# Shaping a minibinder against a Bacteroidota thioredoxin

A tryptophan sits in a loop just ahead of two closely spaced cysteines in the target, a thiol-disulfide isomerase or thioredoxin from Bacteroidota. A minibinder of 78 residues is modelled against this site.

Target sequence: MKNLLLTSLFLAFWSCNAQESESYVLKSVNYEELKSIIQKDDGKLYVVNFWATWCKPCIEELPHFMEVNELYKSDPNYKMILVSLDNVKAMDTKVKKFIESNHLNVDVYLLDDNKKMNEWIPATDKSWSGAIPATIFYKNKKKVHFQELQMTQYELEDIINENL

Starting binder: QNGYGFILILQFLMADPMEEVLRKVVKELGVSEEKLLDYIYMFASSLSNKEIMKLFKKKNKEQEIVKRFREFVKEKIQ

Modelled complex:
């Protein structure tokens, strides 16, 4: 009597721990569309990171961004967005595979506006050389911080706490 | 240093048709295909913004870039 009941309970227990499936956005945009997504007058702090699959220092910092996102994602006044500078032809291959393999649980937009780089890079921040990684923080359409370098988890949390 | 040309050249080199050509180049030179991304990154970093923009204006930019990449890898493996 003991052995069959214990095995059944064990199997049922493991079945209840099904992992939650996460959804994400992956979409190509031009700069005007990107602005309408990240520059809203809605009281939210937008944490916007520019990256690419070919950018080693970008990839190295992304785990810090994902850990921070876990801390704040339930706050209705917080939103993290990743902006890929990969070629649009790589969106459904390299970018999509990277998002899935690395569990990037945030909205990702591919900025497909290469012809206007001389316009949208300085429009994002006058000090920006266009080098990535780079992170920009918006609240109510206003830039509250910009950093053209990798960010540590501490730096990222400090900026978020300061501006939430 | 300047991110405009660097973004453009890396986007071009990592596009599927070009990436496969460069993969064959490193294989022909006896370089591990696992190092392809490292060589692409080093090559892109060796070019100034001016050099990248000049390359992109050429009618035969694909052939010229492959030629320069091959030469760059040859120099690095010596």
């Amino acid at each position: 009597m003991k052995n069959l009941l214990l095995t059944s309970l064990f199997l049922a227990f493991w079945s209840c721990n099904a992992q939650e499936s996460e959804s994400y956005v992956l979409k190509s945009v031009n700069y005007e569309e990107l602005k309408s997504i990240i520059q809203k007058d809605d009281g939210k702090l937008y944490v916007v990171n520019f990256w690419a699959t070919w950018c080693k220092p970008c990839i190295e910092e992304l785990p810090h961004f994902m850990e921070v996102n876990e801390l704040y994602k339930s706050d209705p006044n917080y939103k993290m967005i990743l902006v890929s500078l990969d070629n649009v032809k790589a969106m459904d291959t390299k970018v999509k595979k990277f998002i899935e393999s690395n569990h990037l649980n945030v909205d990702v937009y591919l900025l497909d506006d290469n012809k206007k780089m001389n316009e949208w890079i300085p429009a994002t921040d006058k000090s920006w050389s266009g080098a990535i990684p780079a992170t920009i923080f918006y609240k109510n359409k206003k830039k509250v911080h910009f950093q053209e370098l990798q960010m540590t988890q501490y730096e990222l949390e400090d900026i978020i706490n300061e501006n939430l | 240093q300047n991110g405009y040309g660097f973004i453009l050249i890396l986007q071009f080199l990592m596009a599927d048709p070009m990436e496969e050509v460069l993969r064959k180049v490193v294989k022909e030179l006896g370089v591990s295909e696992e190092k392809l991304l490292d060589y692409i990154y080093m090559f892109a970093s060796s070019l100034s913004n001016k050099e990248i923009m000049k390359l992109f204006k050429k009618k035969n930019k694909e052939q010229e870039i492959v030629k320069r990449f091959r030469e760059f890898v040859k120099e690095k493996i010596q």

All structures and binding outcomes here are computed estimates, not measurements. Each round mutates the working design, meaning the best binder so far.

## The loops and the start of helix 1

Round 1. Should I expect A15E/V21K to boost binding? Neither the binder's loop residue A15 nor V21, in helix 2, steadily touches the target.

Prediction: Yes, a large boost is likely, and both mutations carry forward. E15 hydrogen-bonds to target N87 and forms a salt bridge with target K89. Binder M14 and D16 gain contacts with target K94, as does binder Y41 with target W54. Charge pairing plausibly helps, although K21, which makes no steady contact, may contribute indirectly.

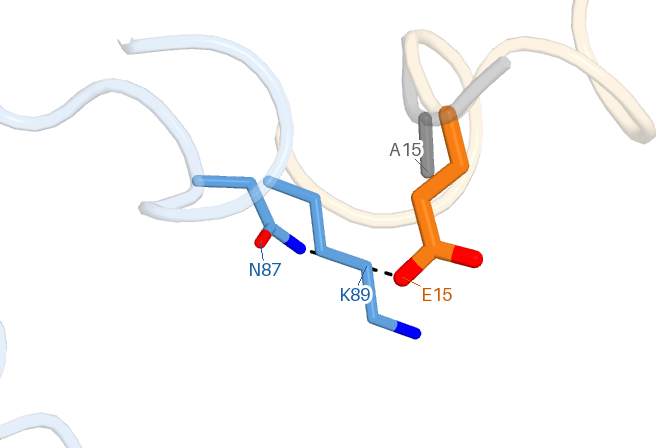
A15E, with the old side chain gray, the new one orange, and target N87 and K89 blue. Throughout, dashed lines are the polar contacts of just the one model drawn; the text follows the consensus of the predictions, so the two can differ.

Round 2. How does G3Y/Y41F bind compared with the working design? Binder G3, in the opening loop, grazes target S129, while Y41 in helix 3 rests against target W54.

Prediction: It binds far more weakly and is set aside. The binder cannot be placed reliably, so contacts offer no explanation. Tyrosine may crowd a loop suited to glycine, but either mutation could be responsible.

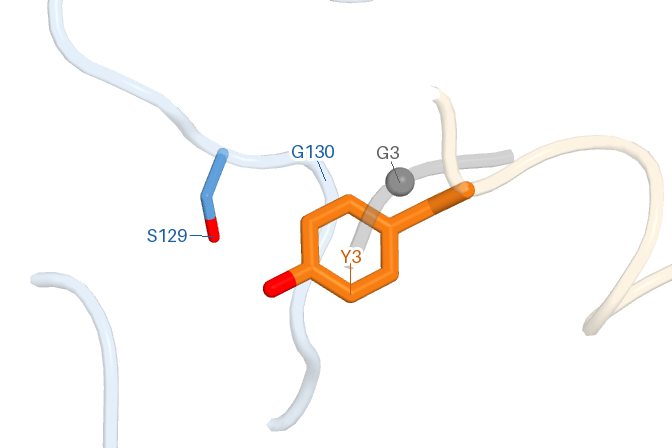
G3Y with target S129 and G130.

Round 3. Should F6M/I7M be avoided? In binder helix 1, F6 brushes target W54, and I7 lies against target W54 and M117.

Prediction: Yes, binding drops sharply. M6 has no steady contact, while M7 adds target L85, W120 and G130. Among other shifts, binder Q11 loses its packing with target D86 and N87. The pair may unsettle the helix despite the wider reach of M7.

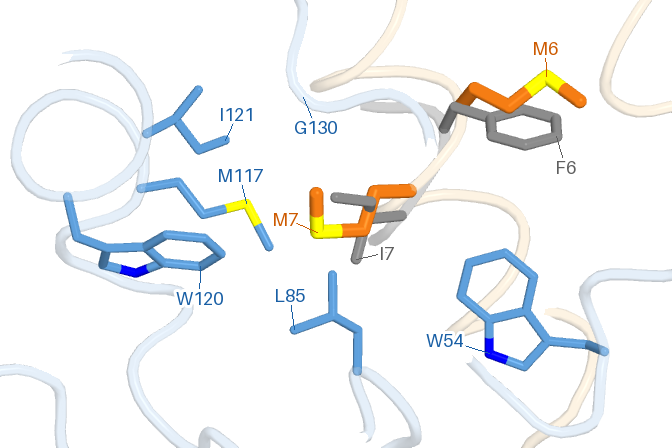
F6M/I7M with target W54, L85, M117, W120 and G130.

## Helix 2 and target K94

Round 4. Should I worry that D16W might wreck binding? Binder D16, in helix 2, forms a salt bridge with target K94.

Prediction: Yes, binding is expected to worsen, so D16 stays. W16 finds no steady partner. Losing the charge pair probably outweighs the packing gained by binder L8 and E15.

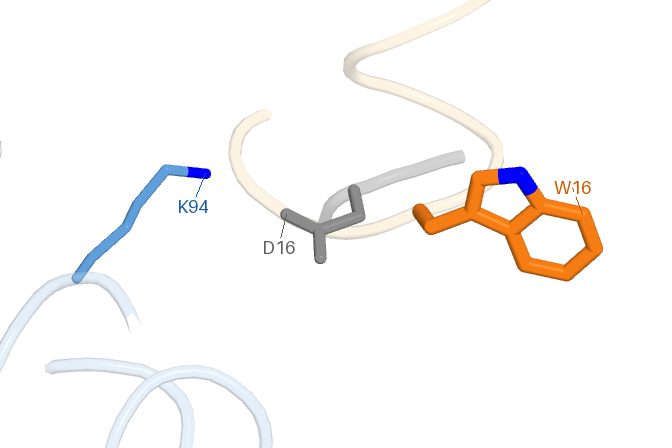
D16W with target K94.

Round 5. Does E19W improve recognition of the target? Binder E19, about a turn further along, also pairs with target K94.

Prediction: No, recognition worsens greatly. W19 makes no lasting contact, binder D16 loses its own salt bridge, and binder I7 and M14 lose some packing. This suggests that the glutamate helps hold the surrounding interface in place.

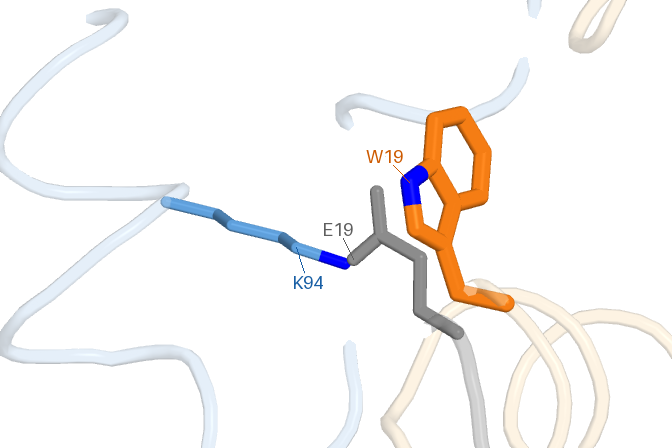
E19W with target K94.

## The middle of helix 1 and its neighbours

Round 6. Is the L10M variant a stronger binder? Binder L10, in helix 1, sits against target W54.

Prediction: Yes, stronger, and L10M joins the working design. M10 still meets target W54. Binder L8 gains target M117, while binder I7 leaves target W54 and binder M14 loses its packing with target K94. Flexible, unbranched methionine may follow the flat tryptophan ring better than leucine.

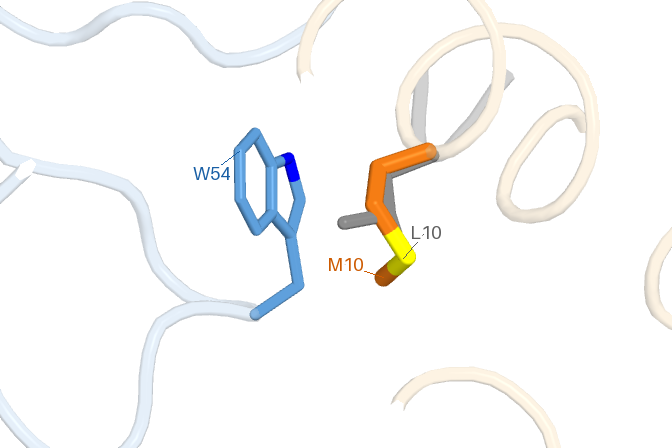
L10M with target W54.

Round 7. Should I expect Q11Y/Y41W to boost binding? Binder Q11, in helix 1, hydrogen-bonds to the target's L85 backbone and N114, and nestles against its D86 and N87. Binder Y41 touches target W54.

Prediction: No, expect a steep decline. Y11 keeps the backbone bond but loses the one to target N114, which also parts from binder L8. W41 spreads across target W54, C55 and P57. The lost bond or the bulk of either ring could be to blame.

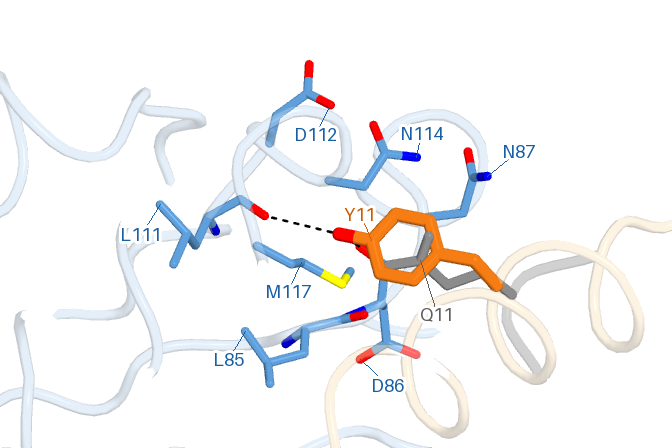
Q11Y with target L85, D86, N87 and N114.

Round 8. How does Q11L compare with the working design? It removes the binder amide that links target L85 and N114.

Prediction: It binds much more weakly. L11 still touches target D86 and N87 but makes neither hydrogen bond, and binder E15 loses its bond to target N87. Packing alone seems insufficient in this polar spot.

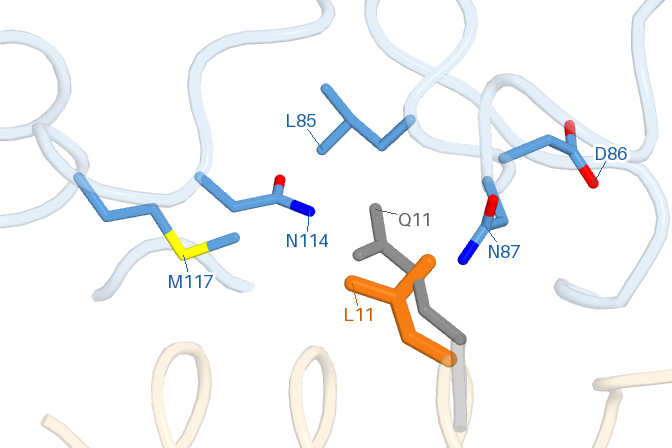
Q11L with target L85, D86, N87 and N114.

Round 9. Should Q11K be avoided? A positively charged side chain replaces the neutral glutamine bonded to target L85 and N114.

Prediction: Yes, binding falls a long way. K11 hydrogen-bonds to target N114 and, through its own backbone, to target N87, but the bond to target L85 is gone. Glutamine's amide both donates and accepts hydrogen bonds, whereas lysine's tip only donates, which may explain the difference.

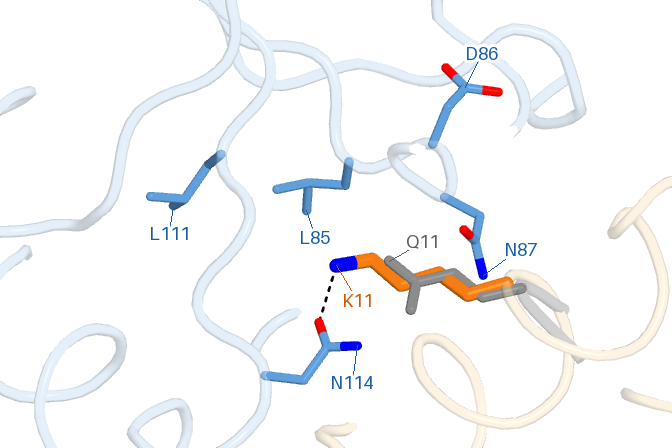
Q11K with target L85, D86, N87 and N114.

Round 10. Is there reason to worry about Q11M? Methionine is about as long as the glutamine that bridges target L85 and N114.

Prediction: Yes, binding is expected to worsen greatly. M11 fits against target L85, D86, N114 and M117 without either hydrogen bond. Matching the size apparently cannot replace the polar chemistry.

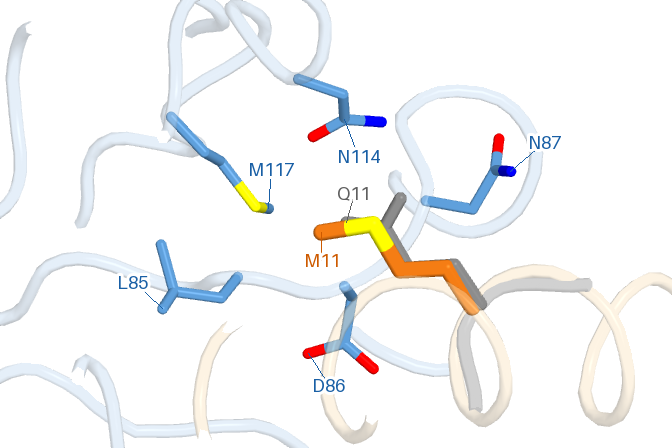
Q11M with target L85, D86, N114 and M117.

Round 11. Does Q11M/L37S improve recognition? Binder Q11 bonds to target L85 and N114, while L37, in helix 3, leans on target W54.

Prediction: No, recognition is far worse. M11 only packs beside target N87 and N114, and the small, polar S37 has no steady contact. Q11M alone already brings a large predicted loss, so the cost of L37S is unclear.

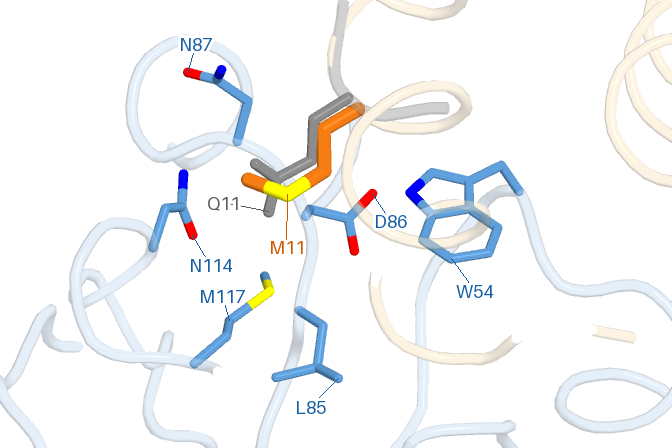
Q11M with target W54, L85, N87 and N114.

Round 12. Is F6V/Q11Y a stronger binder? In the working design, F6 now rests on target W54, and Q11 links target L85 and N114.

Prediction: No, it is weaker. V6 keeps contact with target W54, but binder M14 loses it. Y11 bonds to target D112 and, by its backbone, to target N87, in place of glutamine's two bonds. That may be a poor exchange, although the effect of F6V cannot be separated.

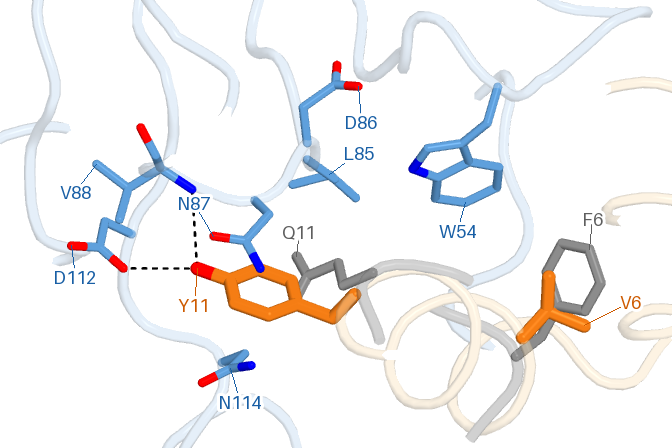
F6V/Q11Y with target W54, N87, D112 and N114.

Round 13. Should I expect a boost from F6N/M10F? Binder F6 and M10 both lie against target W54.

Prediction: No, expect a decline. F10 keeps that contact, while N6 only skims the ring. A polar residue at position 6 or a rigid ring at position 10 may cover the tryptophan less well.

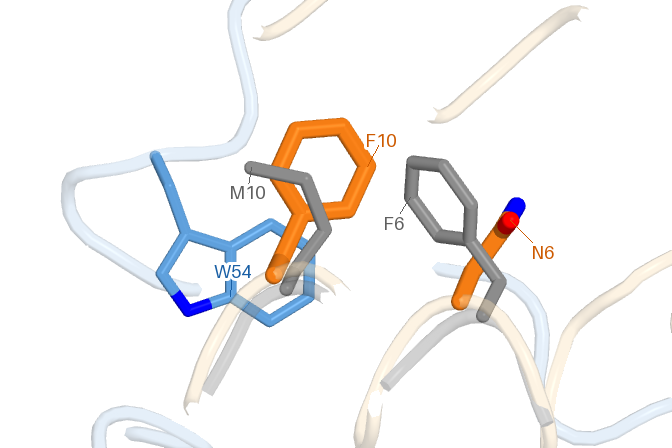
F6N/M10F with target W54.

Round 14. How does M10V bind relative to the working design? It changes only the binder methionine resting on target W54.

Prediction: It binds far more weakly. V10 still touches the tryptophan, but binder L8 loses target M117. Short, branched valine probably fills this space less well than leucine or methionine.

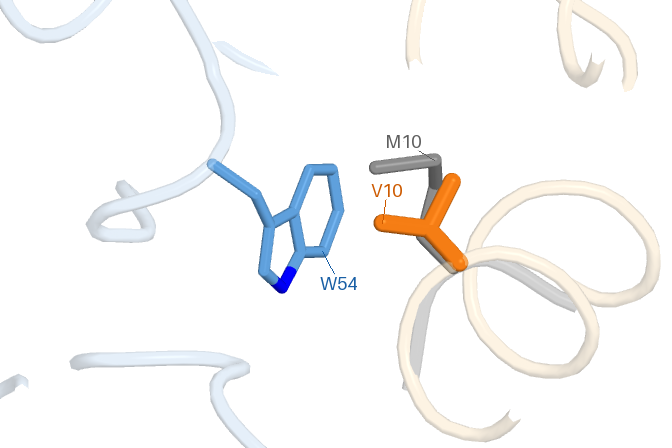
M10V with target W54.

## Around the interface and behind it

Round 15. Should I7L/Y41F be avoided? Binder I7 now contacts target L85 and M117, and binder Y41 lies against target W54.

Prediction: Not necessarily; it is about neutral, and the working design stays unchanged. L7 adds target W54, which F41 hardly reaches, and the binder's opening loop gains contacts with target N114, M117 and N118. Gains and losses may cancel. The result also points toward G3Y as the likelier problem in round 2.

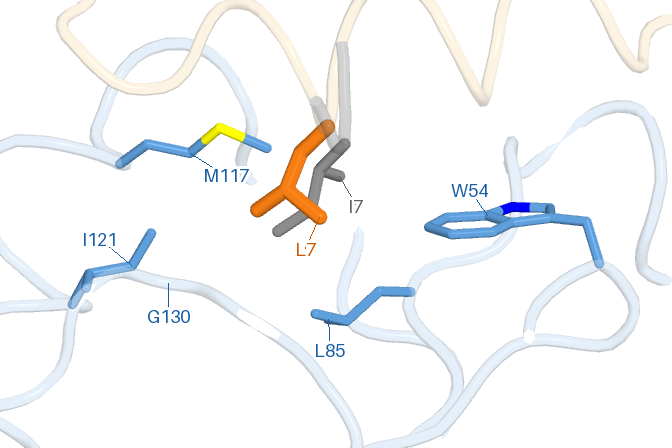
I7L with target W54, L85 and M117.

Round 16. Should I worry that F56L might harm binding? Binder F56, in helix 4, has no steady contact with the target.

Prediction: No, it should enhance binding, and it carries forward. L56 makes no steady contact either, but binder N2 and G3 gain hydrogen bonds to target N114 and N118, respectively, and binder Y4 reaches target S129. Repacking within the binder might reposition the opening loop, though the contacts do not show how.

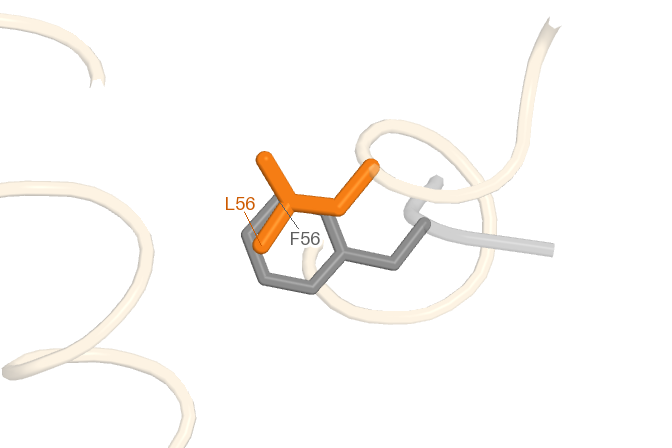
F56L, with no target residue near enough to draw.

Round 17. Does E19K improve recognition? It reverses the charge of the helix 2 glutamate paired with target K94.

Prediction: No, recognition worsens sharply. Binder K19 places a positive charge near target K94, and the opening loop loses its hydrogen bonds to target N114 and N118. As with E19W, the missing salt bridge is a likely cause, here probably joined by repulsion.

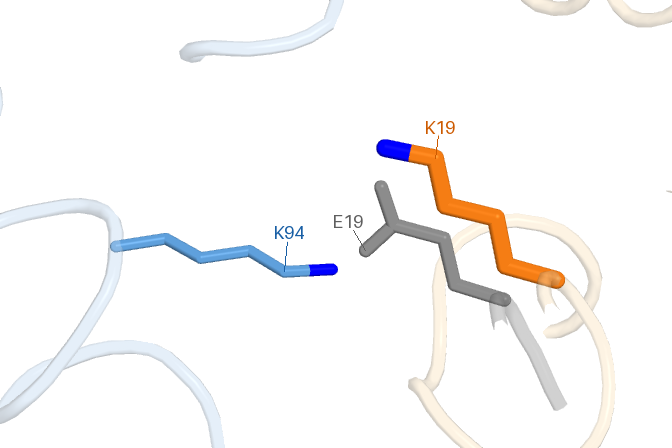
E19K with target K94.

## The whole interface

The best design is the round 16 variant, carrying L10M/A15E/V21K/F56L. It is predicted to bind far better than the start, with a confidently modelled interface.

Final binder: QNGYGFILIMQFLMEDPMEEKLRKVVKELGVSEEKLLDYIYMFASSLSNKEIMKLLKKKNKEQEIVKRFREFVKEKIQ

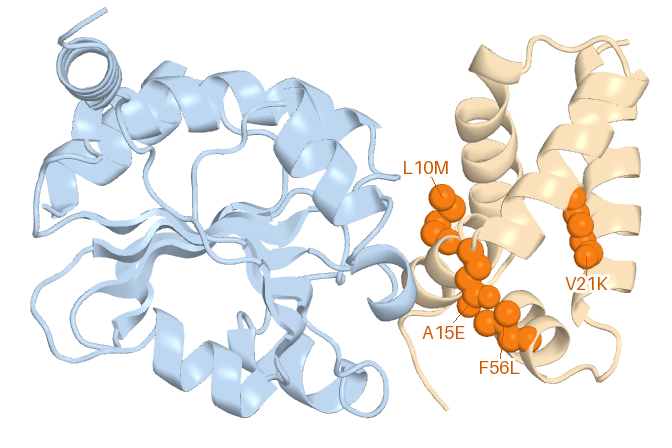
The final complex, with the target pale blue, the binder pale orange and side chains that differ from the start as orange spheres.

The predictions favor nonpolar cover for target W54, supplied by binder M10, M14 and L37, with methionine the best residue tried at position 10. Binder Y4, I7 and L8 similarly surround target M117, while the opening loop hydrogen-bonds to target N114 and N118. At binder position 11 they favor glutamine, the only residue tried that bonds to both the target's L85 backbone and its N114.

Opposite the target's lysines, the favored design places acids: binder E15 faces target K89, binder D16 and E19 face target K94, and binder D38 faces target K56. Away from the interface, leucine is preferred to phenylalanine at binder position 56.

The predictions argue against replacing binder Q11, shortening M10 to valine, or giving up the negative charge at 16 or 19. Bulk at binder position 3 and substitutions at 6 also look risky, though that evidence comes only from paired mutations.